A helical minibinder against a fungal CENP-V/GFA domain

The target was a CENP-V/GFA domain-containing protein from Sporothrix schenckii, and the sequence used may represent just one domain of it. The site was a surface of strands and loops, centred on an acidic turn, with hydrophobic side chains and exposed backbone on either side. All structures and binding outcomes here were computed, and none was measured.

Target sequence: MATLPPPAPPFRGRCQCGHIQYTLTARPRRVIQCHCTDCQRTGGSDYQIMAEYRVEDVVVEDPLSHWKIYTIREGTRSGQPKEKHFCGHCGCVLWTVAMKDRGELRLVRTSLVEGGLQLFPPTQVQFK

Starting binder, 84 residues: MKDLTYEEIEEKVKDPETVRRMIRELERLDPNSEEAVRFLRRQQNLFRRFLNENKDEAAAELYRRLNELISRFSAPYVEALRRQ

Folding the sequences together gives this model.
Amino acid sequence: MATLPPPAPPFRGRCQCGHIQYTLTARPRRVIQCHCTDCQRTGGSDYQIMAEYRVEDVVVEDPLSHWKIYTIREGTRSGQPKEKHFCGHCGCVLWTVAMKDRGELRLVRTSLVEGGLQLFPPTQVQFK
Amino acid sequence: MKDLTYEEIEEKVKDPETVRRMIRELERLDPNSEEAVRFLRRQQNLFRRFLNENKDEAAAELYRRLNELISRFSAPYVEALRRQ
């Protein structure tokens, strides 16, 4: 069977209510299936699948100012804070930012990206 | 155009003339400049973090303006990517 070329950016995502939308303008650096406790709590399942992006490759549109940040300061594996970015209107978590990376990377939940579960299969598994 | 720091936001937004000047400077940005687009995204993120901890109507106005410009400036770039 001939291989198909991988899909090219852009990729489009949104929170559940659609008031926050974003465009991924590059391929992800890697795709992580993470089983740590924080990912289980955030996703309400055994794991989350997250695509790793530089902040510069995520164009965010937040015309209603619903983008909110919740900071986890204690109990993180790295000892550094982690931020969960979410929609304050619908509660949907968009991405995680670990301050061990100085805020330069976003771990974007692939389930919120159009076609994302098929487009971004995990390239590594952590903590299982 | 010069990036603000988190600490500078509170001081600068106290003066309405400064806010009006900042809005005018934003309105003159070149929509075809990659530097301008990257600047807008950095400032959007900075103001989002500030507003997460602070209620400030002038900062909120600047944030709304940043989002309007990001939507306009990004549309042609995103369309060009789709055509590829």

The binder's third helix lay across the target's Val59, Trp67 and Ile69, while its fourth ran from the turn at Asp62 toward Pro10, Thr23 and Thr25. Each variant added mutations to the best binder so far, called the parent, and was compared with it.

The first variant was R48Q+N67S. The binder's Arg48 formed a salt bridge with the target's Asp62, hydrogen-bonded to Ser65 and the Trp67 backbone, and rested on Trp67 near Lys68. The binder's Asn67 lay against Asp62 and bonded to its backbone. The pair ranked far worse. Gln48 kept the Trp67 contacts and touched the target's Ile69 but lost Asp62 and Ser65, while Ser67 only grazed Asp62. The binder's Ser71 also let go of Glu61. A loosened hold on the acidic turn probably explained the drop, though neither mutation could be blamed individually.

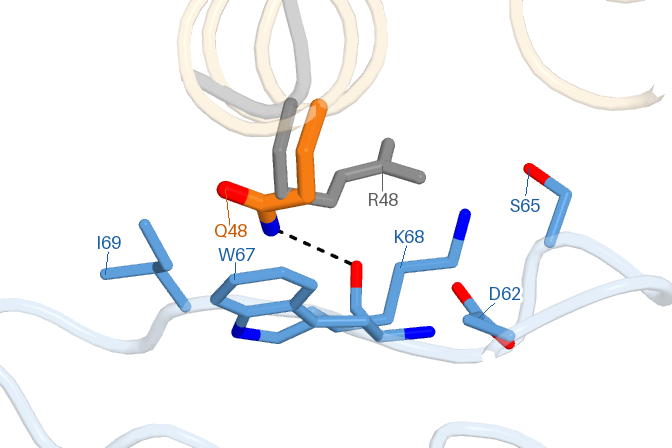
R48Q beside the target's Asp62, Ser65 and Trp67, with the old side chain gray, the new one orange and target residues blue. In every panel, a dashed line is a polar contact in that particular model; some don't hold up in repeat predictions, and the text doesn't count them.

N67R replaced the binder's asparagine at the target's Asp62 backbone and nothing else. It was predicted to impair binding severely, and the complex could not be modelled reliably. A positive charge looks attractive beside an acidic turn, but arginine was probably ill-shaped for a place where a compact amide met the main chain.

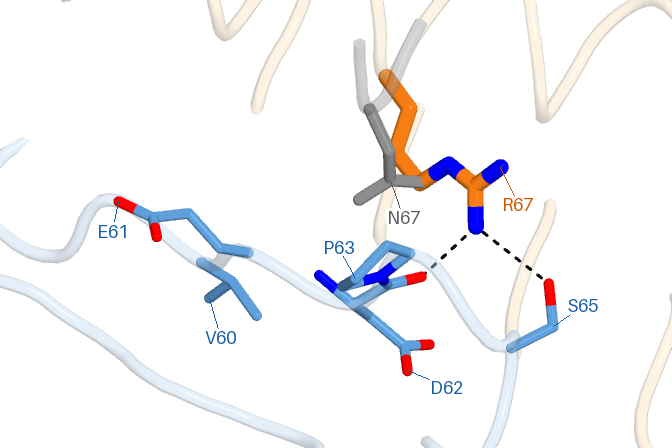
N67R beside the target's Glu61, Asp62 and Pro63.

S71K+Y77R changed the binder's Ser71, hydrogen-bonded to the target's Glu61, and Tyr77, which leaned on Thr25. The ranking hardly moved, and the parent stayed. Lys71 touched Glu61 without forming a salt bridge, and Arg77 found no lasting partner. Neither original contact seemed essential.

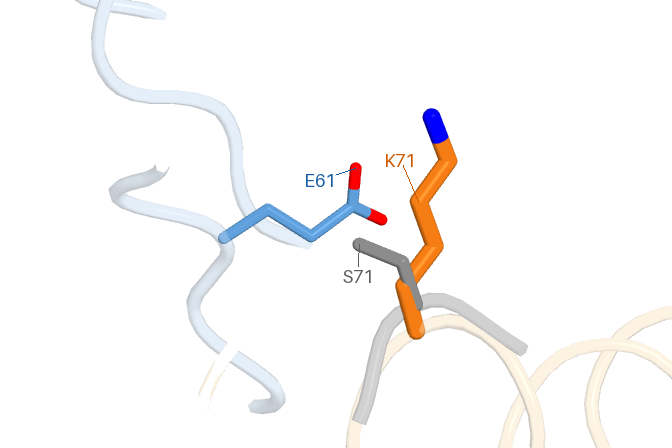
S71K beside the target's Glu61.

Q44N shortened a binder glutamine that bonded to the target's Val60 backbone and sat against Trp67. Predicted binding was essentially unchanged, and the mutation was not kept. Asn44 preserved the backbone bond but left Trp67, and the binder's Arg41 settled against Glu56. Either amide could apparently do the job.

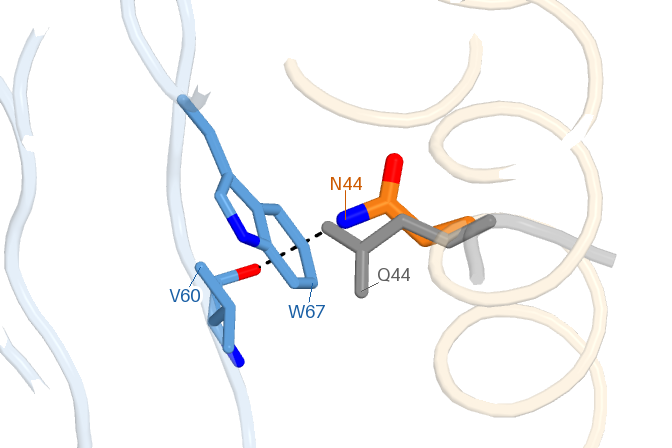
Q44N with the target's Val60 and Trp67.

R48Y+Y63H altered the binder's Arg48 and Tyr63, both hydrogen-bonded or salt-bridged to the target's Asp62 and both touching Ser65. This variant ranked far below the parent. No dependable arrangement emerged, so there were no new contacts to read, but disturbing both of these partners of Asp62 was a plausible cause.

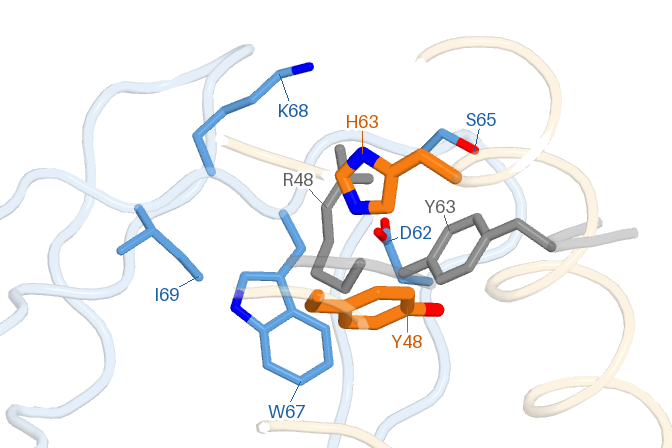
R48Y+Y63H near the target's Asp62, Ser65 and Trp67.

R48K+N67P exchanged the binder's salt-bridging arginine and the asparagine that held the target's Asp62 backbone. The combination was predicted to destabilize the complex greatly, and the binder's placement became uncertain. Lysine retains the charge but lacks arginine's flat, hydrogen-bonding guanidinium, while proline tends to disrupt a helix. Either could have been responsible.

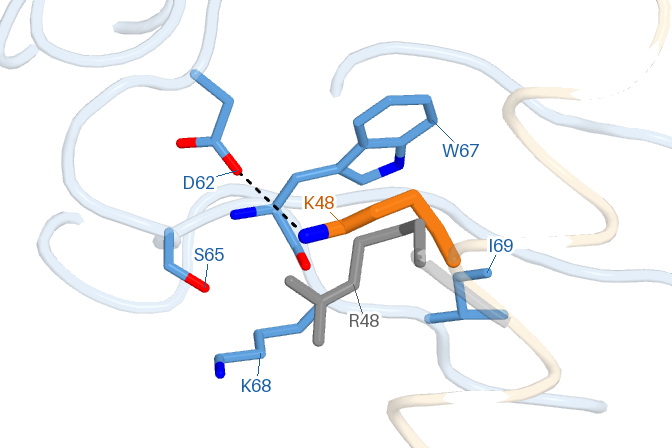
R48K near the target's Asp62, Ser65 and Trp67.

N67A trimmed that same binder asparagine, at the target's Asp62, to a methyl group. Affinity was expected to fall sharply, and again no trustworthy complex formed. Alanine is small and comfortable in helices, so crowding was an unlikely explanation. Together with the other replacements here, it suggested that the amide's backbone bond was itself important.

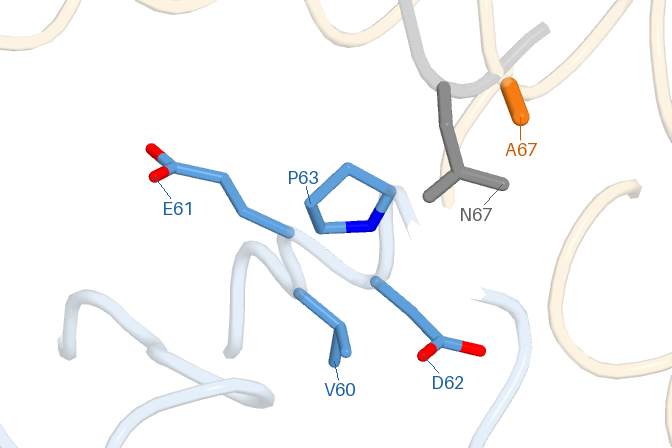
N67A beside the target's Glu61, Asp62 and Pro63.

Y63R replaced the binder tyrosine that hydrogen-bonded to the target's Asp62 and covered both Asp62 and Ser65. It ranked much worse. Arg63 made no salt bridge and merely brushed Ser65. Elsewhere, the binder's Arg41 left Glu56 and Val59 for Asp57, Gln44 lost the Val60 backbone, and Ser74 picked up Glu61. Such scattered changes suggested that the tyrosine had helped seat the whole binder.

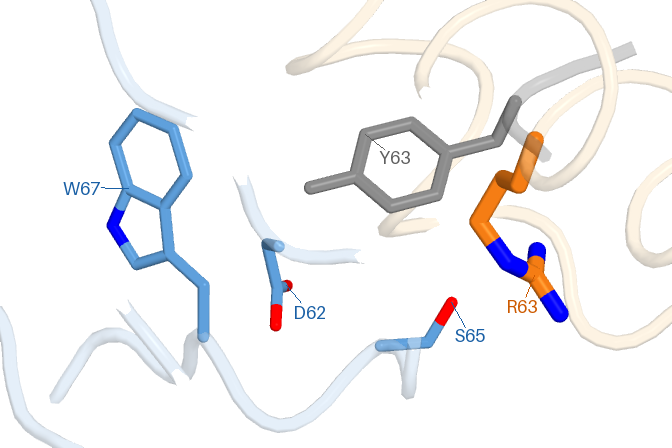
Y63R with the target's Asp62, Ser65 and Trp67.

R49K swapped the binder arginine paired with the target's Glu83 for lysine. The two ranked about level, and the parent was retained. Lys49 made the same salt bridge, so this contact did not appear to depend on arginine's particular shape.

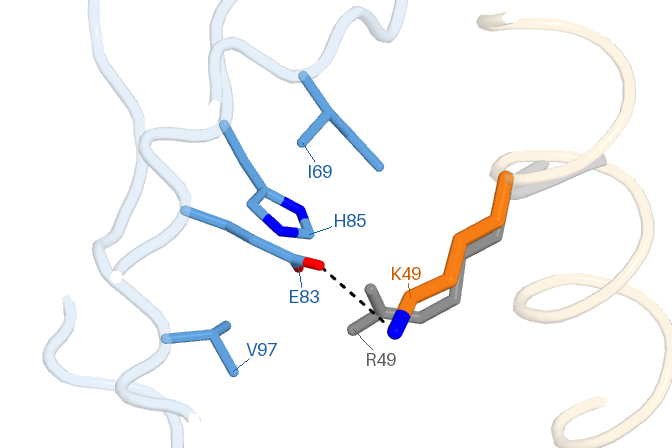
R49K near the target's Ile69, Glu83 and His85.

N52Q lengthened a binder asparagine that lay on the target's Ile69 and bonded to its backbone. The change was predicted to impair binding. Gln52 kept both interactions, but the binder's Arg48 lost its salt bridge to Asp62. The extra methylene may have nudged the helix, preserving the local contact at a neighbour's expense.

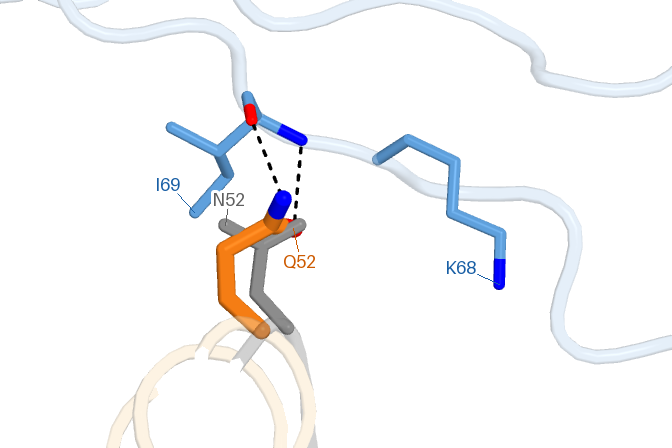
N52Q beside the target's Lys68 and Ile69.

R49L+S74D changed the binder's partner for the target's Glu83, along with a serine that skimmed Val59. A large reduction in affinity was expected. Leu49 met Ile69 but gave up Glu83. Asp74 pressed against Val59, a poor setting for a charge. The binder also lost the Arg48 salt bridge, the Asn67 packing on Asp62 and the Ser71 bond to Glu61, and its Arg82 approached the target's like-charged Arg12. The interface seemed to have shifted, though it was unclear which mutation moved it.

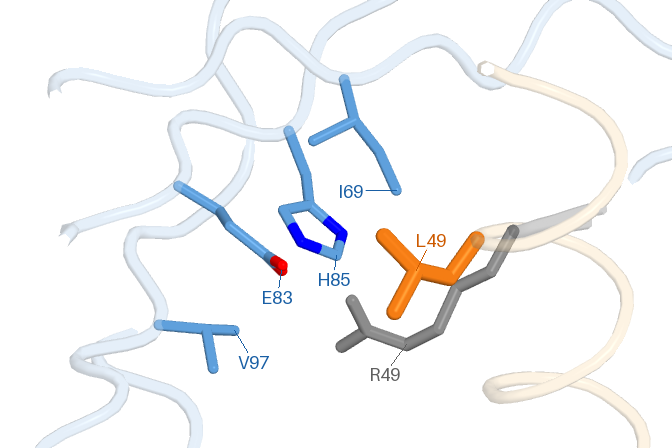
R49L near the target's Ile69, Glu83 and His85.

R41Q+R49Y replaced the binder's Arg41, which bonded to the target's Glu56 backbone and lay over Val59, and Arg49, the partner of Glu83. This variant ranked better and became the parent. Gln41 bonded to the backbone of both Glu56 and Val58. Tyr49 rested on Ile69 and Glu83 and hydrogen-bonded to the latter. Tyrosine could plausibly serve the hydrophobic and the acidic neighbour together, where lysine and leucine had each served one, but the gain could not be assigned to either mutation alone.

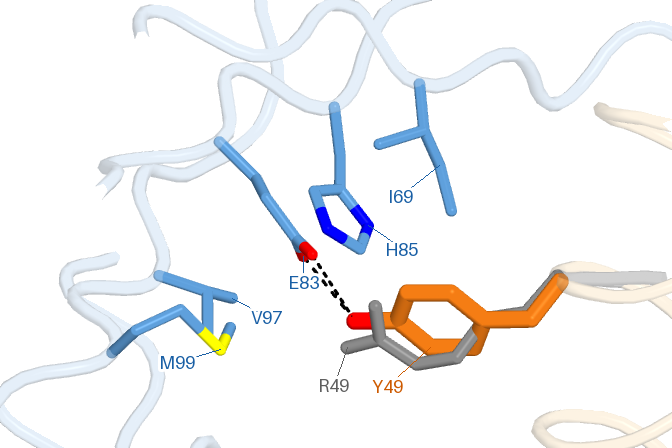
R49Y among the target's Ile69, Glu83, His85, Val97 and Met99.

Q41R+R48Q reversed the change at the target's Glu56 and Val58 and also replaced the binder's Arg48. In this parent's model, Arg48 bonded to the Trp67 backbone and touched Trp67 and Ile69, without the Asp62 salt bridge. The variant ranked far worse and gave no credible binding geometry. Arg41 had been tolerated at the start, which cast suspicion on Gln48 without proving the case.

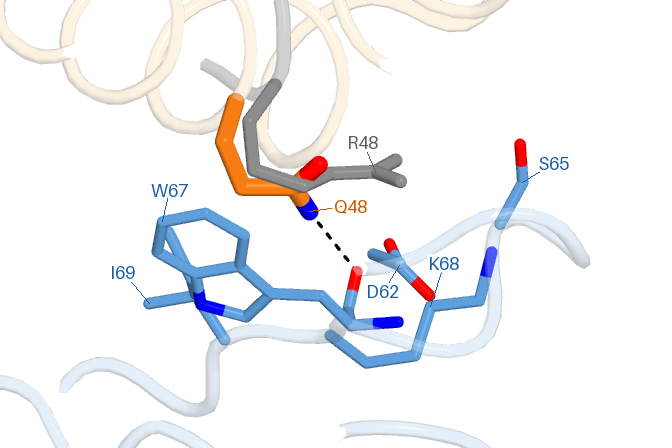
R48Q near the target's Asp62, Trp67 and Ile69.

V37F enlarged a valine on the binder's third helix that had no consistent contact with the target. It was predicted to improve binding and was carried forward alongside R41Q+R49Y. Phe37 reached the target's Val59, the residue Arg41 had once covered. The binder's Gln41 lost its bond to Val58, but the added hydrophobic contact apparently outweighed that.

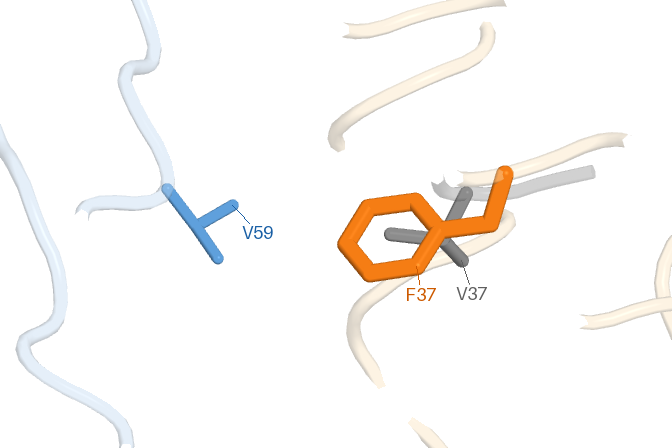
V37F beside the target's Val59.

D3E+A80R changed a binder loop residue and a residue of the fourth helix, neither regularly touching the target. The ranking stayed about where it was, and neither mutation was adopted. The new side chains also remained out of contact, which probably explained the indifference.

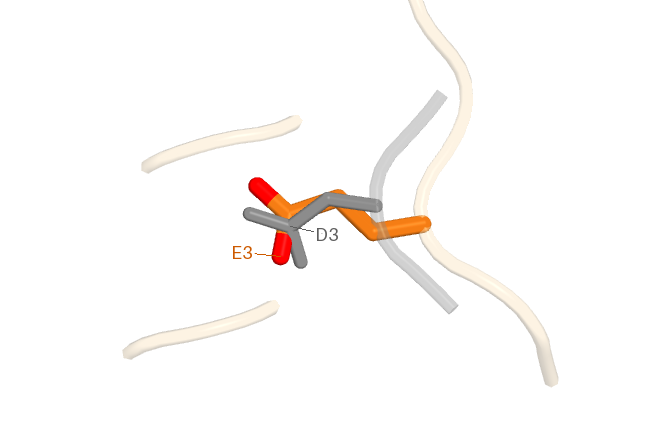
D3E, with no target residue close enough to be drawn.

R48Y was then tested alone, in a parent whose Arg48 again engaged the target's Asp62, Ser65 and Trp67. It was predicted to destabilize the complex. Tyr48 lay against Trp67, Ile69 and His85, and the binder's Asn52 gained a bond to the Trp67 backbone and contact with Lys68. Evidently these did not make up for arginine's salt bridge and hydrogen bonds, even though its charge had sat near the positive Lys68.

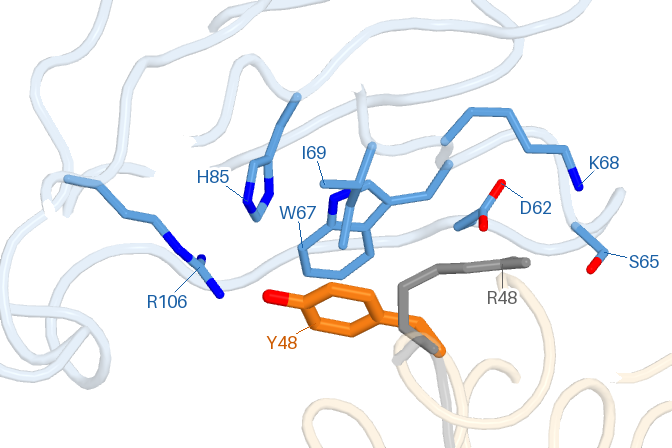
R48Y among the target's Asp62, Ser65, Trp67, Ile69 and His85.

S74L put leucine in place of the binder serine that just skimmed the target's Val59. No appreciable change in affinity was predicted, and the parent stood. Leu74 fitted against Thr23 and Val59, and the contacts did not explain why that brought no benefit.

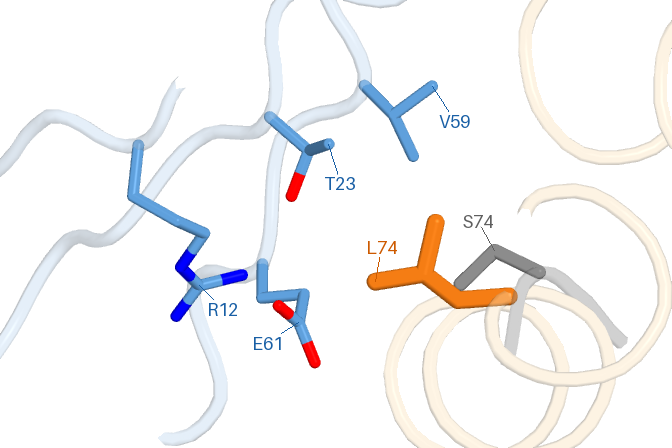
S74L near the target's Thr23 and Val59.

The best design overall carried V37F+R41Q+R49Y. It ranked far better than the start, and its interface was predicted with confidence. In that model the binder's unmutated Arg38 also bonded to the target's Glu56 backbone, and its Asn45 to Arg106.

Final binder: MKDLTYEEIEEKVKDPETVRRMIRELERLDPNSEEAFRFLQRQQNLFRYFLNENKDEAAAELYRRLNELISRFSAPYVEALRRQ

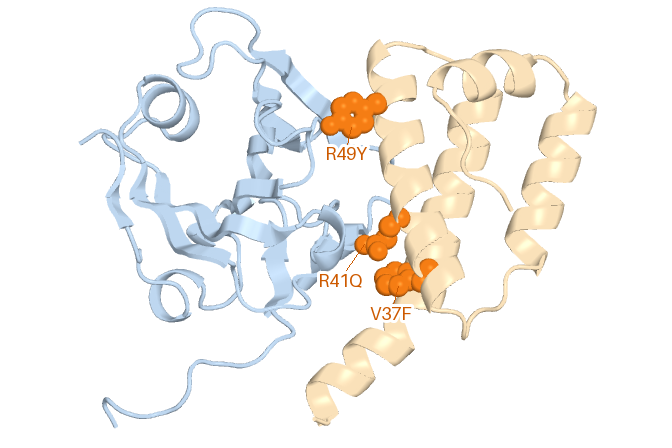
The final complex, with the target pale blue, the binder pale orange and side chains that differ from the start as orange spheres.

For this target, the predictions favored above all a precise hold on the turn around Asp62. On the binder, that meant arginine at 48 to span the target's Asp62, Ser65 and Trp67, tyrosine at 63 to cover and hydrogen-bond to Asp62, and asparagine at 67 to meet its backbone. Every variant that altered one of these ranked worse. Amides suited the other exposed stretches of target backbone, with asparagine preferred at binder position 52 and either asparagine or glutamine acceptable at 44.

Around that core, the predictions favored phenylalanine at binder position 37 against the target's Val59, and, as a pair, glutamine at 41 with tyrosine at 49, which reached Glu56 on one side and Ile69 and Glu83 on the other. The binder's Val78, Leu81 and Arg82 rested on the target's Pro10 but were never varied, while positions 71 and 77 looked tolerant. The predictions argued against placing arginine at 63 or 67 merely because the target is acidic there, lengthening the amide at 52, combining leucine at 49 with aspartate at 74, or trading the polar contacts of Arg48 for aromatic packing.